# An antibody Fv against a DUF1330 domain-containing protein

Our target is a DUF1330 domain-containing protein: MSQSYIEVTPEKFKEFIDFEIEGPFQMLNLLKFKEKVNETGTSGAEAYLEYMKAATPFFQDSKAKIIFNGKPMFNIIGPENHLEWDKVLIVEYASKQDFLGMITKEGYPGHLRTRALEDSRLILCTS

Our starting antibody Fv is: VH: QVQLVQSGAEVKKPGASVKVSCKASGYYFGFGSIHWVRQAPGQGLEWMGYILPYNGKTKYNEKFRGKATMTSDTSASTAYMELSSLRSDDTAVYYCARSKIFGTGLAYWGQGTTVTVSS VL: DIVMTQSPSTLSASVGDRVTITCKASQDITDYLAWYQQKPGKAPKLLISDATTLESGVPSRFSGSGSGTEFTLTISSLQPDDFATYFCQQLHRSPFTFGQGTKLEIK

Nobody has measured binding here, so every structure and outcome we discuss is a computed prediction.

## The heavy-chain loops

We begin with H:F31V. The prefixes H: and L: mark the heavy and light chains, each numbered sequentially, and residues without a prefix belong to the target. H:F31, in CDR-H1, rests against target V8, T9, P10 and F13. For this mutant, predicted binding is far lower than for the starting design, which remains our baseline. The antibody can no longer be placed reliably on the target. Valine is probably too short to cover the surface that the ring spans.

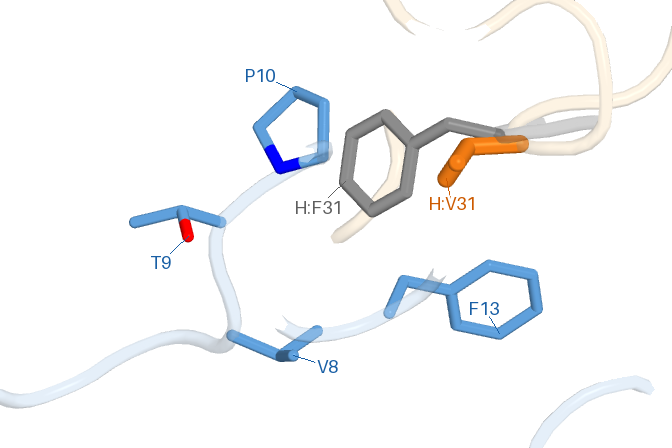
H:F31V is overlaid on the baseline pose beside V8, T9, P10 and F13, with the old side chain gray, the new one orange and target residues blue. Each close-up shows one of several predicted models, with close polar atoms joined by dashes; the text follows the consensus of the predictions, so the two can differ.

Next comes H:F102W in CDR-H3, where the phenylalanine lies against target E7, I103, Y108 and G110. Grafting this replacement onto the baseline leaves its modelled grip essentially unchanged, and we keep phenylalanine. Tryptophan retains the same partners and also reaches V8. There seems to be room for a larger ring, but little reward for it.

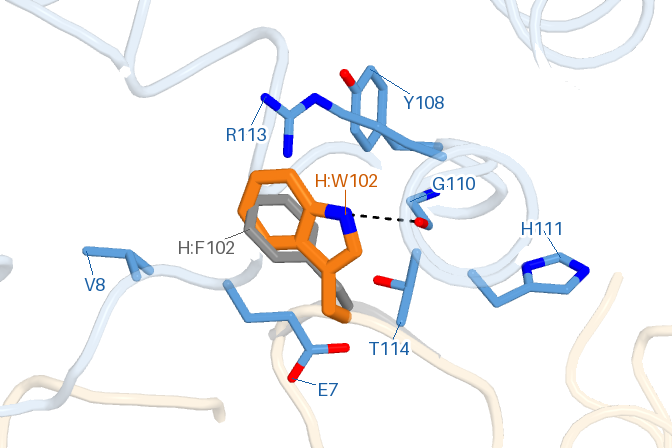
H:F102W is shown among target residues including E7, V8, Y108 and G110.

Now consider H:K59N in CDR-H2. This lysine only grazes target E106. As far as predicted binding goes, the replacement is severely detrimental, so lysine stays. The mutant has no dependable pose. Losing a positive charge near a glutamate could matter, although such a faint contact hardly explains so large an effect.

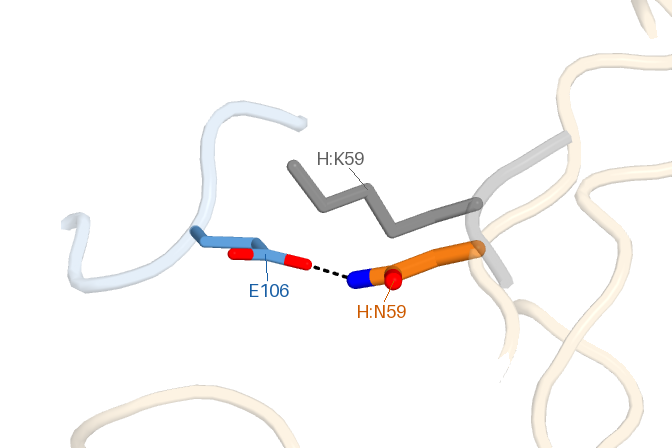
H:K59N is shown with target E106.

With H:Y28R + L:D31R, we change both chains. H:Y28 in CDR-H1 covers P10, F13 and K14 on a target helix. L:D31 in CDR-L1 touches and hydrogen-bonds to target H111, and forms a salt bridge with R115. The resulting complex is predicted to be far looser than the baseline, and we keep neither replacement. No trustworthy arrangement emerges. Each arginine would bring positive charge toward a positive target residue, K14 or R115, so repulsion is plausible, but we cannot divide the blame.

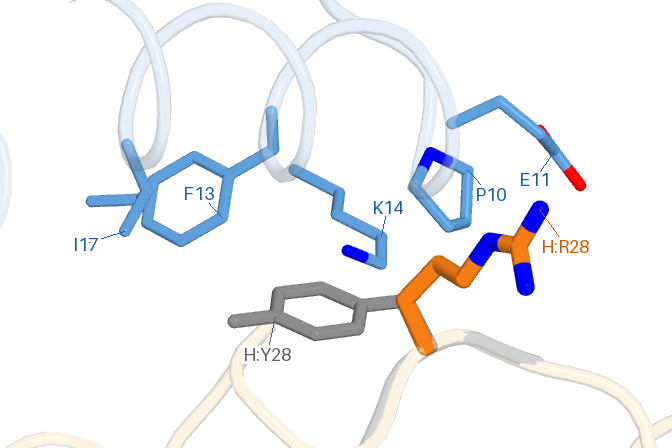
H:Y28R is overlaid on the baseline pose near target P10, E11, F13, K14 and I17.

Let's return to the ring lying across target V8, T9, P10 and F13, this time with H:F31Y. For this mutant, computed binding is far higher, and it becomes our baseline. Tyrosine preserves the packing and adds a hydrogen bond to the backbone of V8. Elsewhere, H:I101 gains contact with I103, while L:T52 loses its hydrogen bond to R115. Taken with the valine result, this suggests that the site favors an aromatic ring, with a backbone group close enough to welcome a polar tip.

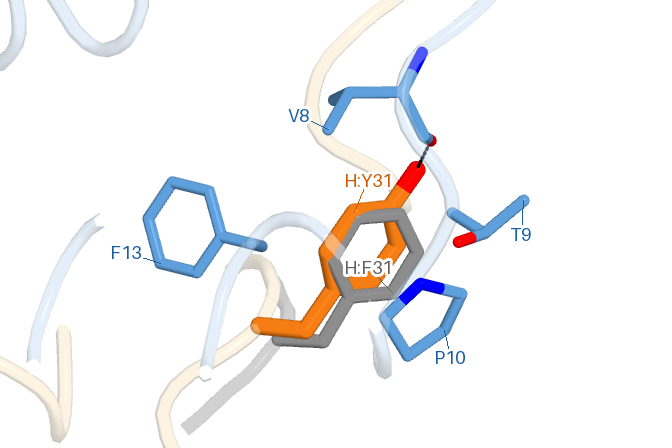
H:F31Y is shown against target V8, T9, P10 and F13.

Our next mutant is H:Y28F + H:L52F. The tyrosine sits on target P10, F13 and K14, while H:L52 in CDR-H2 just brushes T104. Putting this pair into the baseline loosens its predicted grip drastically, so we set it aside. We have no reliable pose to inspect. A bulky ring at H:52 might crowd its neighbors, or the missing hydroxyl at H:28 might matter.

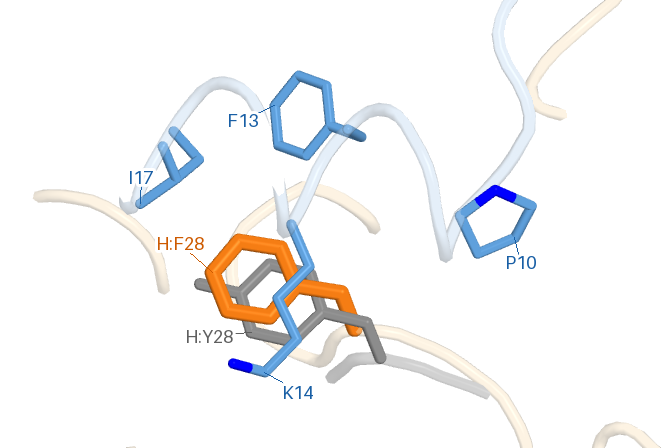
H:Y28F is overlaid on the baseline pose beside target P10, F13, K14 and I17.

What about H:Y28F alone, at that same patch of P10, F13 and K14? In terms of modelled binding, it is detrimental, and tyrosine stays. Phenylalanine touches the same residues, and L:T52 even recovers its hydrogen bond to R115, so the contacts do not explain the loss. Still, the penalty is smaller than for the pair, which suggests that H:L52F adds harm in that combination.

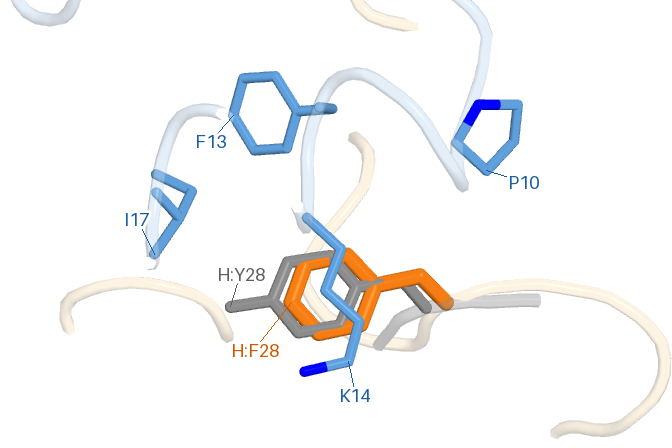
H:Y28F is shown with target P10, F13, K14 and I17.

## CDR-L1 and its heavy-chain partners

We turn to H:L52G + L:D31N. The leucine has only its glancing contact with target T104, whereas the aspartate engages H111 and pairs its charge with R115. The complex bearing these replacements is expected to be much looser, and the baseline stands. Its geometry is too uncertain to read. Asparagine cannot form the salt bridge, and glycine removes a side chain while making the backbone more flexible. Either change could be responsible.

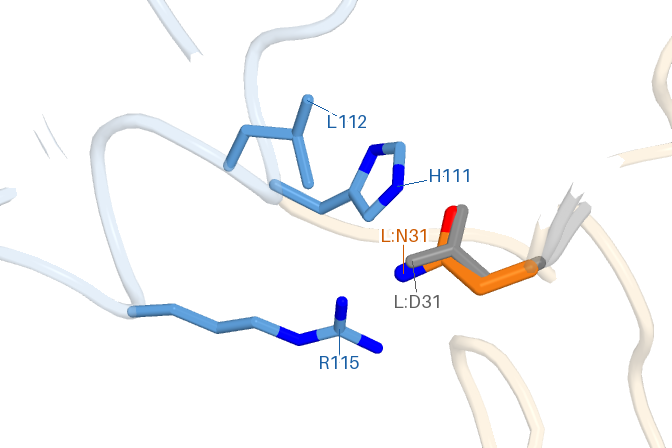
L:D31N is overlaid on the baseline pose near target H111, L112 and R115.

One position along, we try L:Y32F. The tyrosine leans on target G107 and H111 and hydrogen-bonds to the G107 backbone. For this replacement, predicted binding is about steady, and we retain tyrosine. The hydrogen bond disappears, but the ring now also meets Y108 and P109, and H:K100 forms a salt bridge with E7. These gains may offset the missing bond.

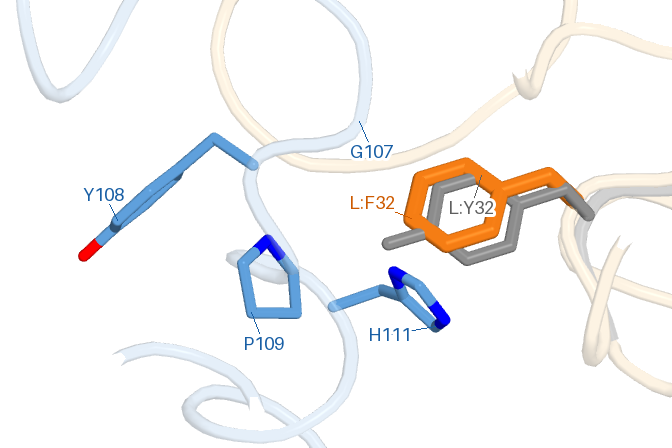
L:Y32F is shown beside target G107, Y108, P109 and H111.

Over in CDR-H3, we have H:I101L + H:F102Y. The isoleucine contacts target F13 and I103, and the phenylalanine contacts E7, I103, Y108 and G110. Grafting both replacements onto the baseline weakens its computed grip, so neither goes forward. Leucine keeps only F13, while tyrosine touches E7, V8 and G110. The loop has let go of I103 and Y108, and that lost hydrophobic packing is a likely cause, though we cannot assign it to one replacement.

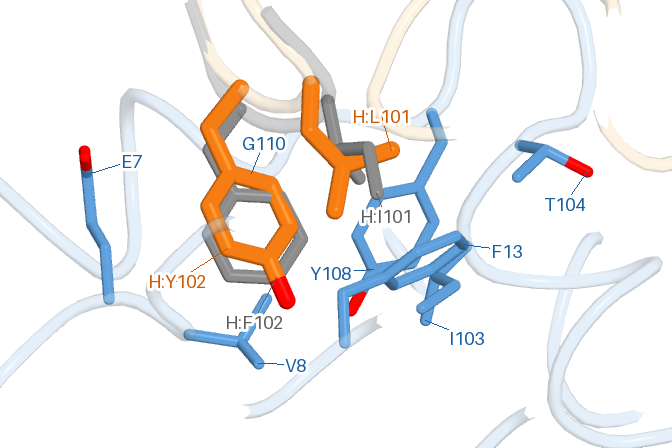
H:I101L + H:F102Y is shown among target residues including E7, F13, I103, Y108 and G110.

## The rim and the neighboring aromatics

Now take L:E55Q + L:H92R, in CDR-L2 and CDR-L3 respectively. Neither original residue makes a lasting contact with the target. As far as predicted binding goes, the pair is beneficial, and both replacements join the baseline.

L:Q55 still has no steady partner, and L:R92 only skims E106 and G107. Elsewhere, H:K100 gains the salt bridge with E7, while H:Y31 loses its hydrogen bond to V8 and L:D31 its packing against H111. The pair makes the antibody more positive, which might suit acidic target residues such as E106. But the contacts offer no clear explanation, and neither replacement is tested alone.

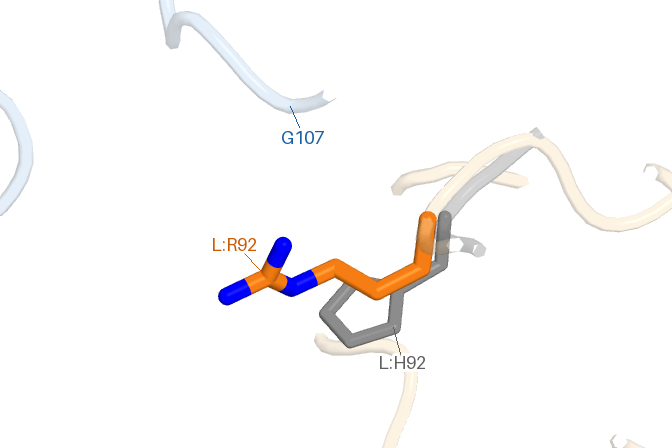
L:H92R is shown near target G107.

Next is H:F29I, at a CDR-H1 position with no consistent target contact. The modelled complex is likely no different in strength from the baseline, so phenylalanine remains. Isoleucine does not engage the target either. Around it, H:Y31 regains its hydrogen bond to V8, H:L52 settles against T104, and H:Y28 loses P10. These shifts may cancel out. Notice that the V8 hydrogen bond comes and goes without tracking the outcome, so it may be only part of tyrosine's advantage at H:31.

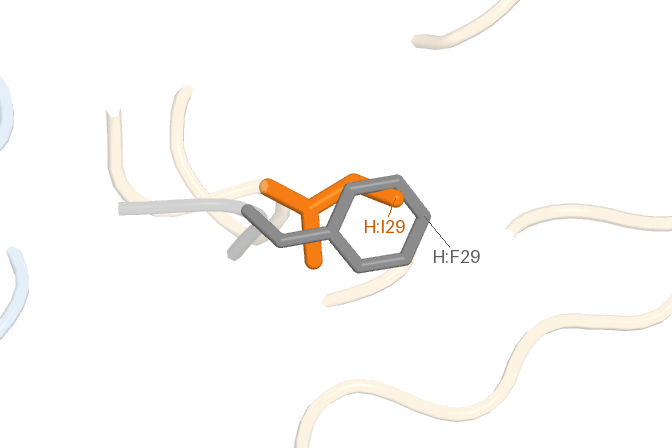
H:F29I is shown with no target residue close enough to draw.

Back in CDR-L3, we try L:R92L + L:R93F. Both arginines lightly brush target E106, and L:R92 also brushes G107. For this pair, expected binding holds roughly level, and the baseline is unchanged. The new side chains make the same faint contacts. Meanwhile, H:Y50 gains packing and a hydrogen bond with E106, and L:D31 rests against H111 again. Positive charge at these positions therefore seems dispensable, although the new contacts may be compensating for its removal.

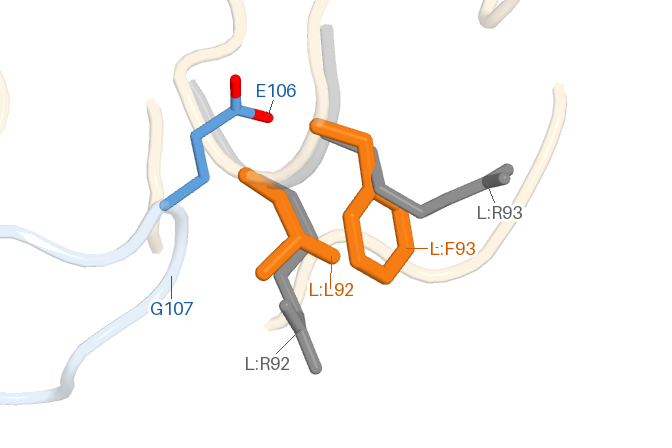
L:R92L + L:R93F is shown with target E106 and G107.

Consider H:F102I + L:F96V. The heavy-chain ring lies against target E7, I103, Y108 and G110, and the CDR-L3 ring against E106. Introducing the pair loosens the baseline's predicted hold, and we keep both rings. Isoleucine reaches only G110, and valine has no steady target contact. H:Y31 recovers its bond to V8 and H:I101 picks up T104, apparently without making up the difference. The smaller side chains probably leave too much surface uncovered, at one position or both.

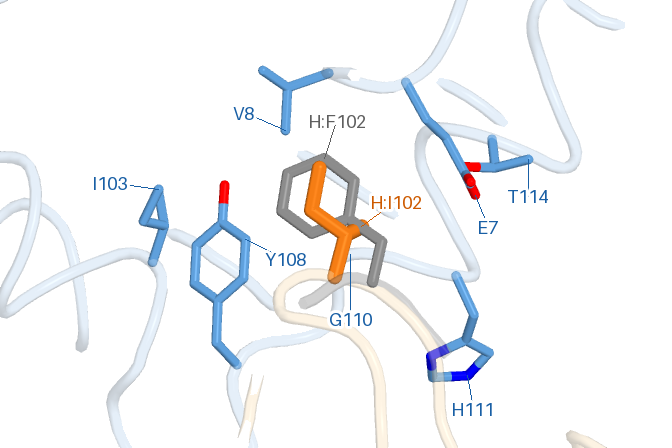
H:F102I is shown among target residues including E7, I103, Y108 and G110.

We move to H:Y28I + H:K59V, replacing the tyrosine on target P10, F13 and K14 and the lysine that grazes E106. For computed binding, this combination is strongly detrimental, and we leave it behind. Isoleucine holds only P10, valine still grazes E106, and H:Y54 loses its contact with F13. Reduced coverage of the helix and loss of the positive charge are both plausible causes, consistent with the earlier mutants at these positions.

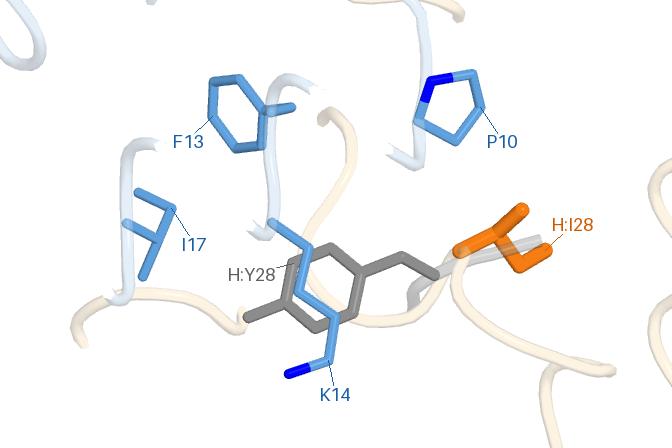
H:Y28I is shown beside target P10, F13, K14 and I17.

## The interface as a whole

Our best design carries H:F31Y + L:E55Q + L:H92R and is predicted to bind far better than the start, with a confidently modelled interface.

Its sequence is: VH: QVQLVQSGAEVKKPGASVKVSCKASGYYFGYGSIHWVRQAPGQGLEWMGYILPYNGKTKYNEKFRGKATMTSDTSASTAYMELSSLRSDDTAVYYCARSKIFGTGLAYWGQGTTVTVSS VL: DIVMTQSPSTLSASVGDRVTITCKASQDITDYLAWYQQKPGKAPKLLISDATTLQSGVPSRFSGSGSGTEFTLTISSLQPDDFATYFCQQLRRSPFTFGQGTKLEIK

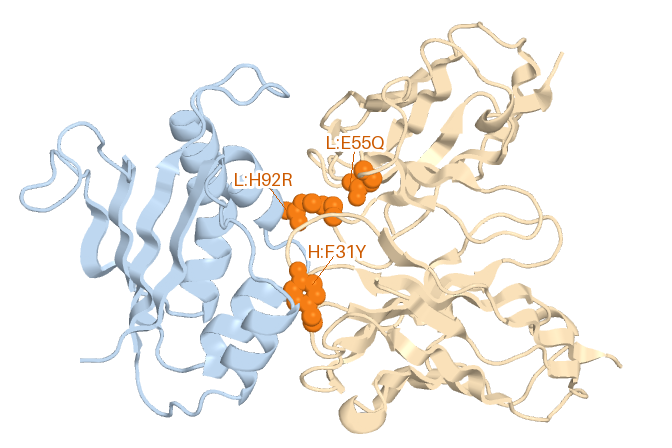
The final complex has the target in pale blue and the antibody in pale orange, with side chains that differ from the start as orange spheres.

So what does this target want? Along its stretch from V8 to K14, the predictions favor tyrosines at H:28 and H:31, each preferred over phenylalanine. H:Y54 and H:I101 extend that hydrophobic cover from F13 toward the helix bearing I103 and T104. At H:102 they favor a large aromatic, with phenylalanine and tryptophan faring alike.

On the light chain, the favored design is more polar. L:D31 and L:D50 engage H111 and R115, while L:S94 hydrogen-bonds to E106 and L:F96 lies against it. L:32 accepts either tyrosine or phenylalanine. At the rim, the predictions favor keeping H:K59 and taking L:Q55 and L:R92 together.

They disfavor trading the contacting rings for small branched side chains. They also argue against removing the negative charge at L:31 or greatly resizing H:L52, though that evidence comes only from paired replacements. And as H:K59 reminds us, a faint contact does not make a residue safe to replace.